# Replacements in a minibinder against a marine metallo-beta-lactamase domain protein

A tyrosine on a target helix, with binder side chains gathered around it, was the landmark of this site. The target was a metallo-beta-lactamase domain-containing protein from a marine metagenome, and the binder an 84-residue miniprotein.

Target: MFITHSHFDHIKYIEDLRDQFPQLQLCGYYLPEEDFGVNHRGLTHHEIIPIGTEILTVLHTPGHYPDSICLWNKKDNCVFTGDTMFVGRTGRTIGAKSNISHLYNSIYETLLILPPQTIIYSGHHYGFKKSISLRENVRLSTFFQCTSEEEFMKVMEQFEKNRRI

Starting binder: SKEEEYMKLLVEYVKKMIESIDDEKELEKIKKEFEEKVEEIFKDENGVSVSAQFLKSENQLLIDTTLITEKRHMKFIFLYTKPN

The predicted pose of the binder on its target:
């Protein structure tokens, strides 16, 4: 009879993958249960990631989760917003590690200060959203027309009530 | 464990994405299949969010995955460069 371990070593899977693909870099990760103890390329706010002939600027956008980032391509006027911003709404703050105050600051102080023509590309399991600019997203949605954090909290609360129906 | 199942899926996902780097339609299919399999692993949990993104240039592929549940937050960003 073998005793199963409750602890799981995530690092071995990543190391095996990197051994198979020597050209593969790990650029950043977050695991709340464990310190991997493995050197990795950490990502900070406004850090530059070169990819091919393009440059991506890391934007730290906590709220949906504490280490959320967006990837801004200033040259191509686009931003990859993950689960922080979608067409017509924000990410939700119902998860255990979410924070609505952080999300407000990320939206209004980090994303909405980018050039208004910047095109958003969100990635989420709800399927592909049609790409629009930040300017158009503000025009479409009260999520992006708030004048205070308190107003934003009310918009988020109403959104959650309506989803349950 | 569900974490071990996720890491196995993630490794398979990254391998398939690298192997299909020149076929953007296949990349989208692989991403969708990964997200569906992850949602199945965590279907009995509340507050589950899975996100998979990729950016492709001629020679490089950036792969960004995030899993959030009430118990865990796992984010991996990989950059693959085709050999010369």
């Amino acid at each position: 009879m073998f005793i199963t371990h409750s602890h799981f070593d995530h690092i071995k899977y990543i190391e095996d993958l990197r051994d198979q693909f020597p050209q593969l870099q790990l650029c950043g990760y977050y695991l709340p249960e464990e310190d991997f103890g493995v050197n990795h390329r950490g990502l900070t706010h406004h850090e530059i990631i070169p990819i091919g002939t393009e440059i991506l600027t890391v934007l730290h956008t906590p709220g949906h989760y504490p280490d959320s980032i967006c990837l801004w391509n200033k040259k191509d006027n686009c931003v990859f917003t993950g689960d922080t911003m979608f067409v017509g709404r924000t990410g939700r703050t119902i998860g255990a590690k979410s924070n609505i105050s952080h999300l407000y600051n990320s939206i209004y102080e980090t994303l909405l200060i980018l050039p208004p023509q910047t095109i958003i590309y969100s990635g989420h399991h709800y399927g592909f959203k049609k790409s629009i600019s930040l300017r158009e997203n503000v025009r479409l949605s009260t999520f992006f027309q708030c004048t205070s954090e308190e107003e934003f909290m009310k918009v988020m609360e109403q959104f959650e009530k309506n989803r349950r129906i | 464990s569900k974490e071990e199942e996720y890491m196995k899926l993630l490794v398979e996902y990254v391998k398939k994405m690298i192997e299909s780097i020149d076929d953007e339609k296949e990349l989208e299919k692989i991403k969708k299949e990964f997200e569906e399999k992850v949602e199945e692993i965590f279907k009995d949990e509340n507050g589950v969010s899975v996100s998979a993104q990729f950016l492709k240039s001629e020679n490089q592929l950036l792969i960004d995955t995030t899993l959030i549940t009430e118990k865990r937050h796992m984010k991996f960003i990989f950059l693959y460069t085709k050999p010369n």

All structures were predictions, and effects on binding were computed from their interfaces, not measured.

The binder's first helix lay against that tyrosine, Tyr13, and the target's neighbouring Ile14, Leu17 and Phe21. Its third strand paired with the target backbone from Gln23 to Tyr30. Each step modified the parent, meaning the best design up to that point.

## Step 1: K71G

Binder Lys71, in a loop, had no lasting contact with the target. Glycine was superior by the score and was kept. It made no steady contact either, and binder Glu4 lost its hydrogen bond to target Tyr13, so the contacts did not explain the gain.

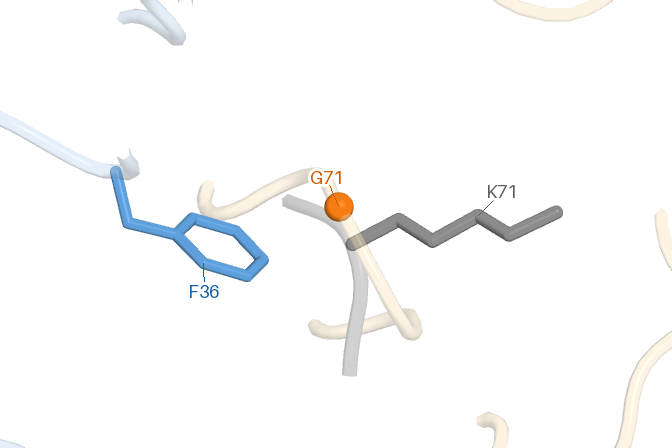
K71G near target Phe36, with the old side chain gray, the new one orange and target residues blue. In every panel, a dashed line is a polar contact in that particular model; the text counts only contacts that most of the models share.

## Step 2: L62F

Leu62, on the binder's second strand, rested against target Leu71. The predicted effect of phenylalanine was negative, and the complex could not be placed reliably. The rigid ring may have been too bulky for the space.

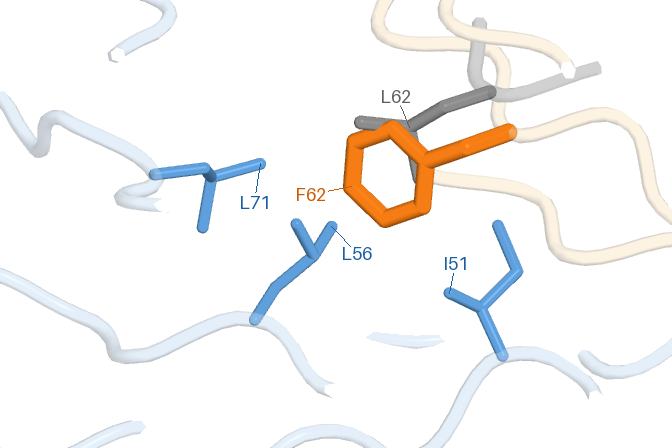
L62F with target Ile51, Leu56 and Leu71.

## Step 3: G47D and K75Y

Binder Gly47 had no regular partner, while Lys75 shared a backbone hydrogen bond with target Tyr30. Together the replacements were predicted to strengthen binding, and both were carried forward.

The binder shifted on the target. Asp47 formed salt bridges with target Arg89 and Arg92, while Tyr75 lay against target Phe2, Ile69 and Gly82, with hydrogen bonds to the backbones of the first two. Charge pairing and aromatic burial were both plausible contributors.

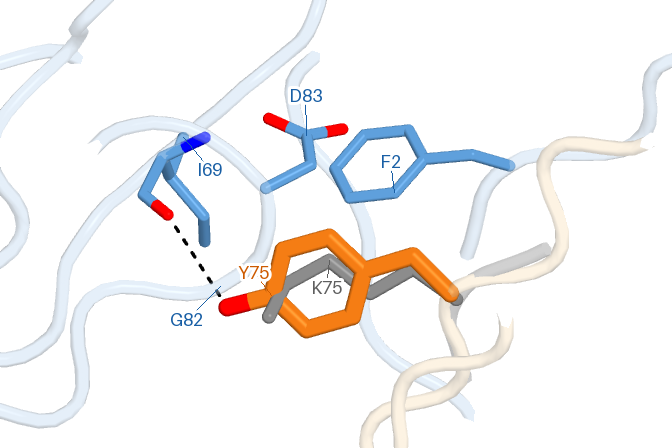
K75Y with target Phe2, Ile69, Gly82 and Asp83, the old binder overlaid on the new pose.

## Step 4: D47G and M74L

Binder Asp47 held the two target arginines, and Met74 touched target His10. This variant was inferior by the score. Leu74 still reached His10, but Gly47 gave up the salt bridges and only grazed target Tyr126. Losing the charge was a likely cause, although the leucine could have shared the blame.

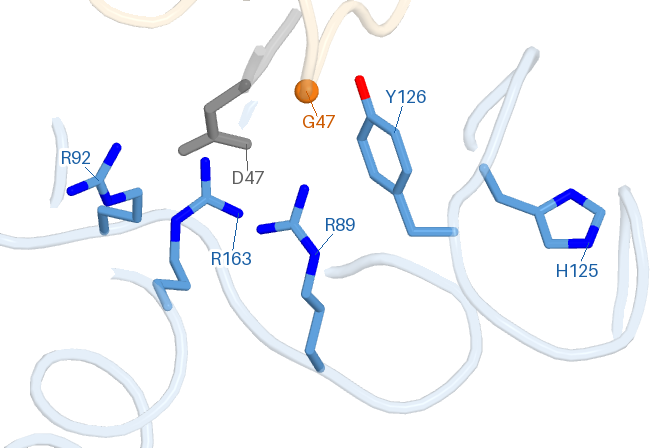
D47G with target Arg89, Arg92, His125, Tyr126 and Arg163.

## Step 5: V48Y

Val48, on the binder's first strand, only brushed target His124 and His125. Tyrosine had a positive predicted effect and entered the parent. It settled against His125, presumably because the larger side chain spanned a gap that valine could not. Binder Ser57 also gained hydrogen bonds to the backbone of target Ile51 and Thr53.

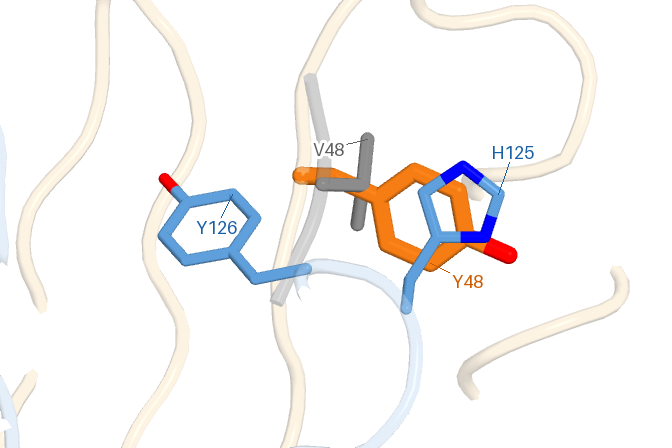
V48Y with target His125 and Tyr126.

## Step 6: Y75P

Binder Tyr75 leaned on target Ile69 and hydrogen-bonded to its backbone. Proline left the score essentially unchanged, so the parent stayed. Pro75 touched target Met1, and binder Leu62 reached target Ile49, while Ser57 lost its new hydrogen bonds. The tyrosine was apparently dispensable here.

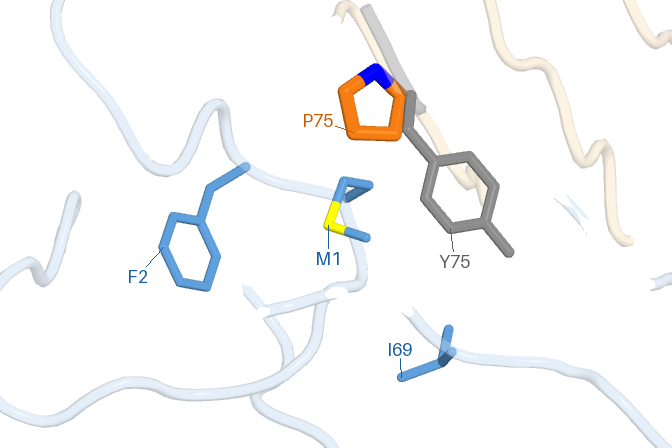
Y75P with target Met1, Phe2 and Ile69.

## Step 7: F54I, E58L, F76I and I77H

Binder Phe54 skimmed target Phe80, and Glu58 lay against target Gly52 and Thr53. On the third strand, Phe76 met target Met1 and Ile14, while Ile77 touched target Cys27 and Ile69 and paired with the Cys27 backbone.

The combination was predicted to weaken binding greatly, and no dependable complex emerged. Shrinking one hydrophobic side chain and making its neighbour polar may have undermined the strand pairing, but no replacement was tested alone.

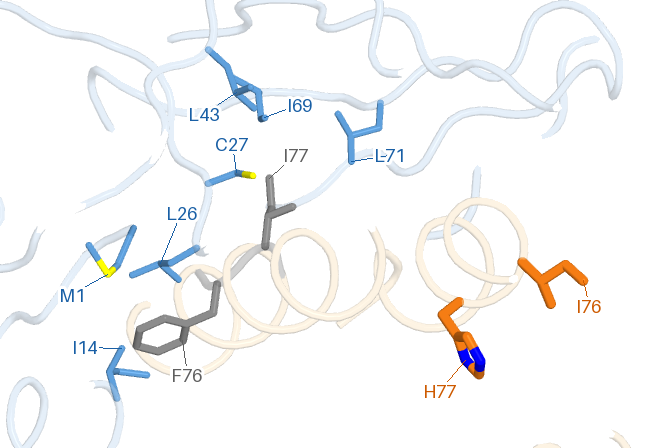
I77H and F76I overlaid on the earlier pose, with target Met1, Ile14, Leu26, Cys27, Ile69 and Leu71.

## Step 8: K56R

Binder Lys56 had no persistent target contact. Arginine made no appreciable difference to the score and was not adopted. It found no partner either, as might be expected of a like-charged swap outside the contact surface.

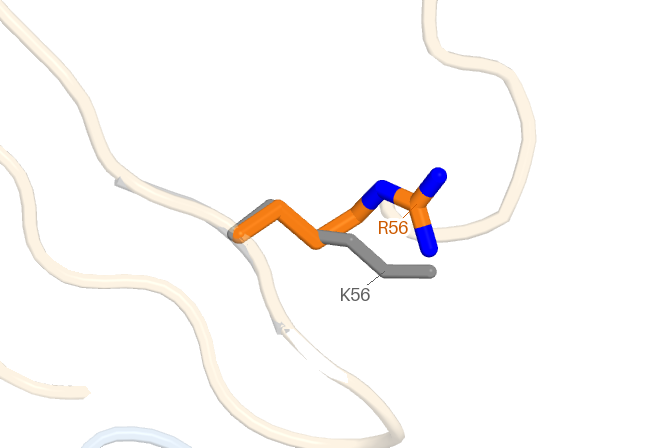
K56R, with no target residue near enough to draw.

## Step 9: L62A

In this parent, binder Leu62 sat among target Ile51, Leu56 and Leu71. Alanine was far inferior by the score. It reached only Ile51, and binder Asp47 lost its salt bridge to target Arg92. Taken with the phenylalanine result, this suggested a hydrophobic pocket that needed filling but had limited room.

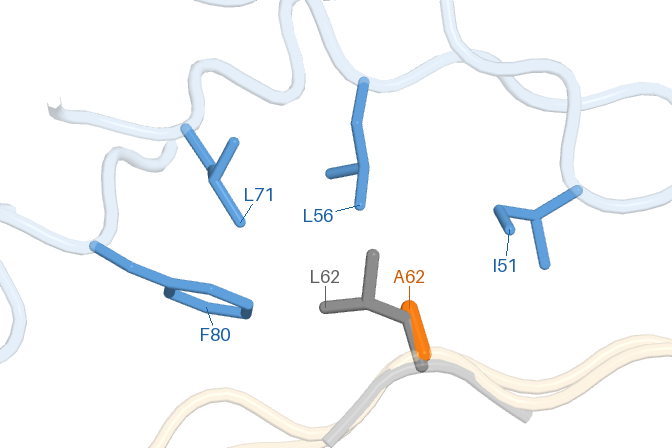
L62A with target Ile51, Leu56, Leu71 and Phe80.

## Step 10: E39R

Glu39, on the binder's second helix, made only glancing contact with target His124. The predicted effect of arginine was strongly negative. Its own contact was just as marginal, but binder Tyr48 left target His125 and Ser57 lost its bond to the target Ile51 backbone. The charge reversal may have acted indirectly, since local contacts did not account for so large a drop.

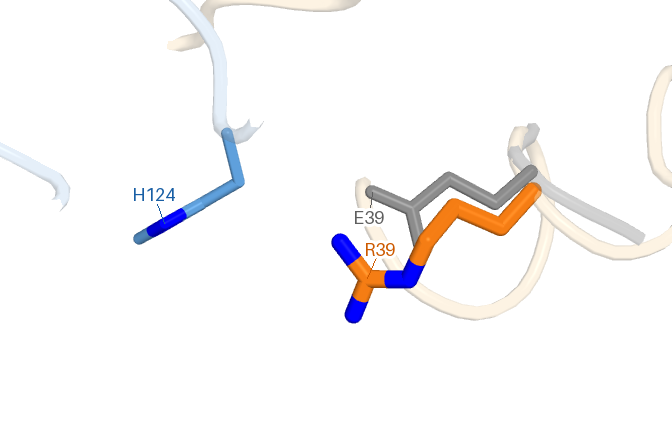
E39R with target His124.

## Step 11: V11A, K56R, G71K and Y75P

Binder Val11 touched target Tyr13 and Leu17, and Tyr75 still engaged target Ile69. Lys56 and Gly71 had no steady partners. The set was predicted to strengthen binding and became the parent.

The restored Lys71 formed a backbone hydrogen bond with target Ile3, and Pro75 lay against target His5. Ala11 largely withdrew from the target helix, and Arg56 just reached target Ile51. K56R and Y75P had each been neutral alone, and glycine had earlier beaten lysine at position 71. The gain may therefore have come from a joint fit against the target's N-terminal segment, though V11A was never isolated.

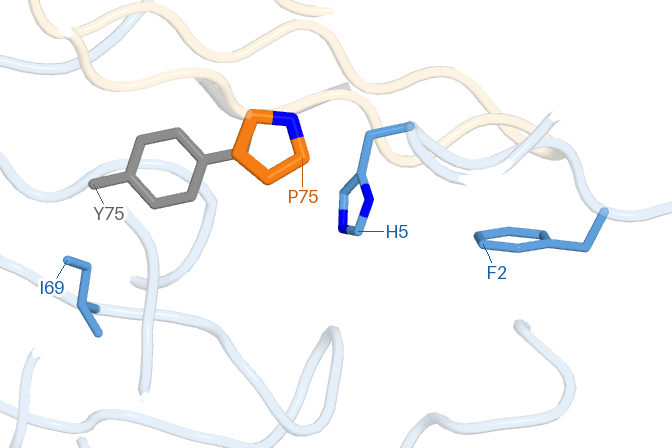
Y75P with target Phe2, His5 and Ile69.

## Step 12: P83T

Pro83, near the binder's C-terminus, lightly touched target Gln23. Threonine proved inferior by the score. It met Gln23 more fully, but binder Met7 lost target Tyr13, Thr66 lost target Gly82 and His73 lost target Phe2. Proline's rigidity may have helped to hold the arrangement.

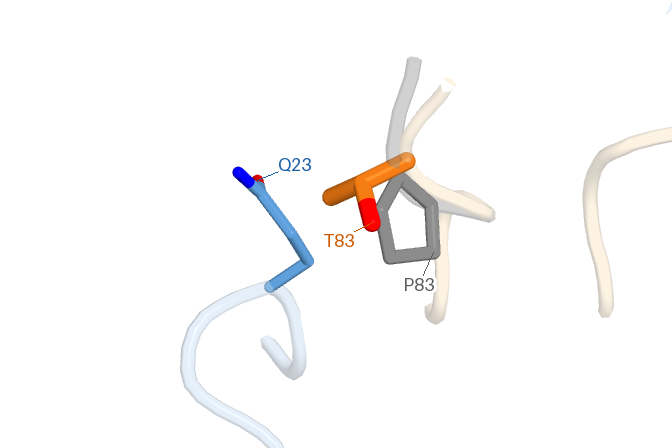
P83T with target Gln23.

## Step 13: F54L, L62R, M74L and F78L

Binder Phe54 lay at the fringe of target Phe80, and Met74 touched target Thr4. Leu62 filled its pocket, now including target Ile49, while Phe78 covered target Ile14, Leu24 and Leu26.

Predicted binding was much weaker, with no trustworthy placement of the binder. A charge in the hydrophobic pocket was an obvious suspect, but the other replacements, including the loss of two aromatic rings, could also have mattered.

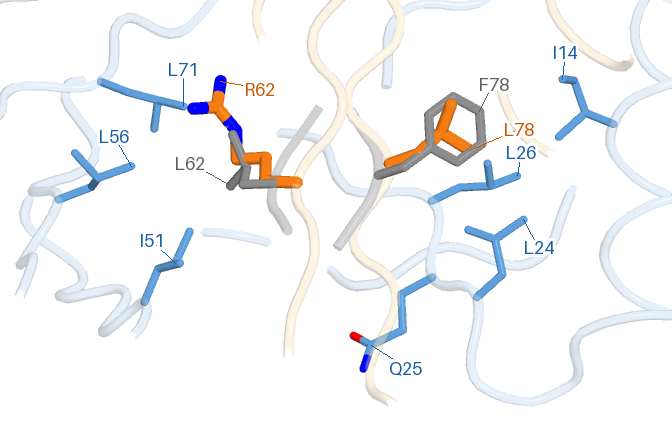
L62R and F78L with target Ile14, Leu24, Leu26, Ile51, Leu56 and Leu71.

## Step 14: N46D and M74L

Binder Asn46 was at the edge of target Arg163, and Met74 rested on target Thr4. The pair had a negative predicted effect. Asp46 made no salt bridge, only grazing target Arg163 and Ile165, and Leu74 moved to target Phe8. Binder Glu3 also lost target Ile3. Every variant containing M74L had fallen behind, but always with other replacements, leaving its role uncertain.

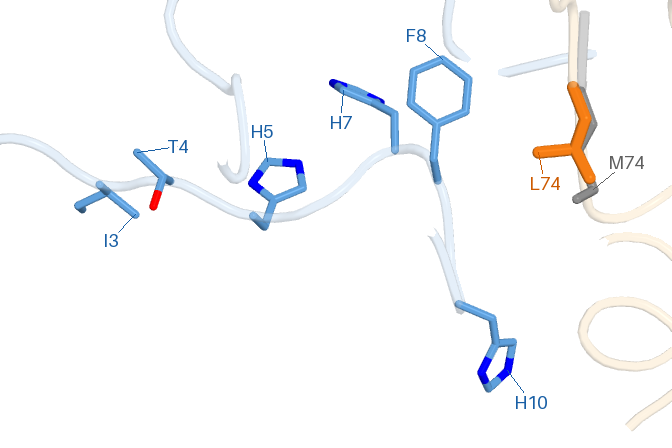
M74L with target Ile3, Thr4, His5, His7, Phe8 and His10.

## Step 15: E3V

Glu3, on the binder's first helix, touched target Ile3 and His10. Valine was predicted to weaken binding. It retained only His10, while binder Met7 lost target Tyr13 and Lys15 lost target Gln20. A short, branched residue with a poorer helix preference may have reseated the helix.

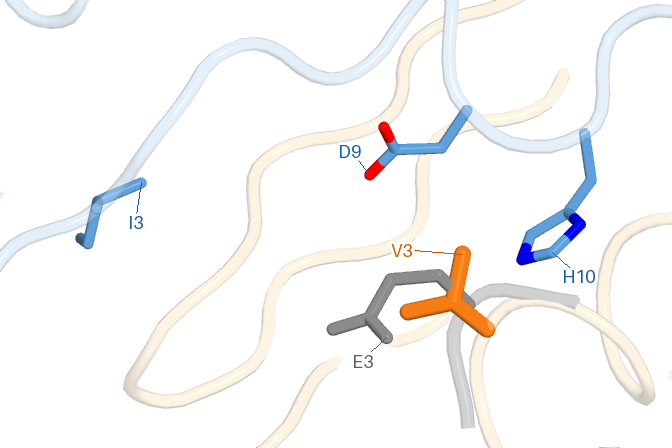
E3V with target Ile3, Asp9 and His10.

## The final design

The best design came from step 11. It was far superior to the start by the score, with a confidently predicted interface, and carried V11A, G47D, V48Y, K56R and K75P.

Final binder: SKEEEYMKLLAEYVKKMIESIDDEKELEKIKKEFEEKVEEIFKDENDYSVSAQFLRSENQLLIDTTLITEKRHMPFIFLYTKPN

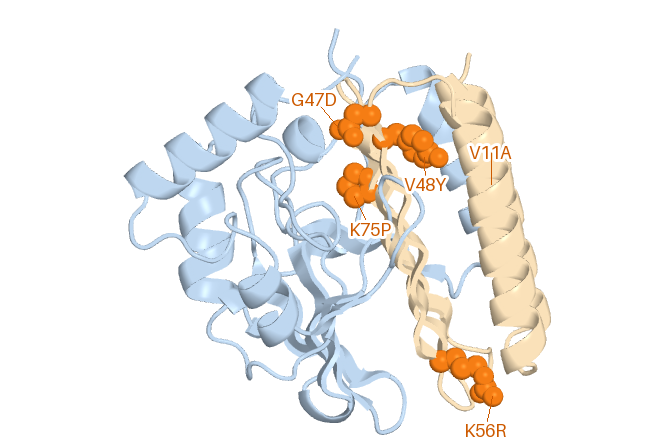
The final complex, with the target pale blue, the binder pale orange and side chains differing from the start as orange spheres.

## What this target wants

The predictions favored a medium-sized aliphatic side chain at binder position 62, among target Ile49, Ile51, Leu56 and Leu71, where both alanine and phenylalanine fared worse than leucine. They also favored an acid at position 47, finally paired with target Arg89, Arg92 and Arg163, although it was only tested alongside other replacements. Tyrosine beat valine at position 48, even though its contact with target His125 was not a steady feature of the final model.

The modelled interface also rested on the binder's third strand, paired with the target backbone at Gln23, Gln25 and Cys27. Binder Phe76, Phe78 and Tyr80, together with helical Met7, Val14 and Ile18, covered the largely hydrophobic face from target Tyr13 to Leu26. Positions 56 and 75 tolerated the replacements tried.

The predictions argued against valine at binder position 3, arginine at 39 and threonine at 83. Less directly, they warned against putting a charge at position 62 or reducing the hydrophobic bulk of the third strand.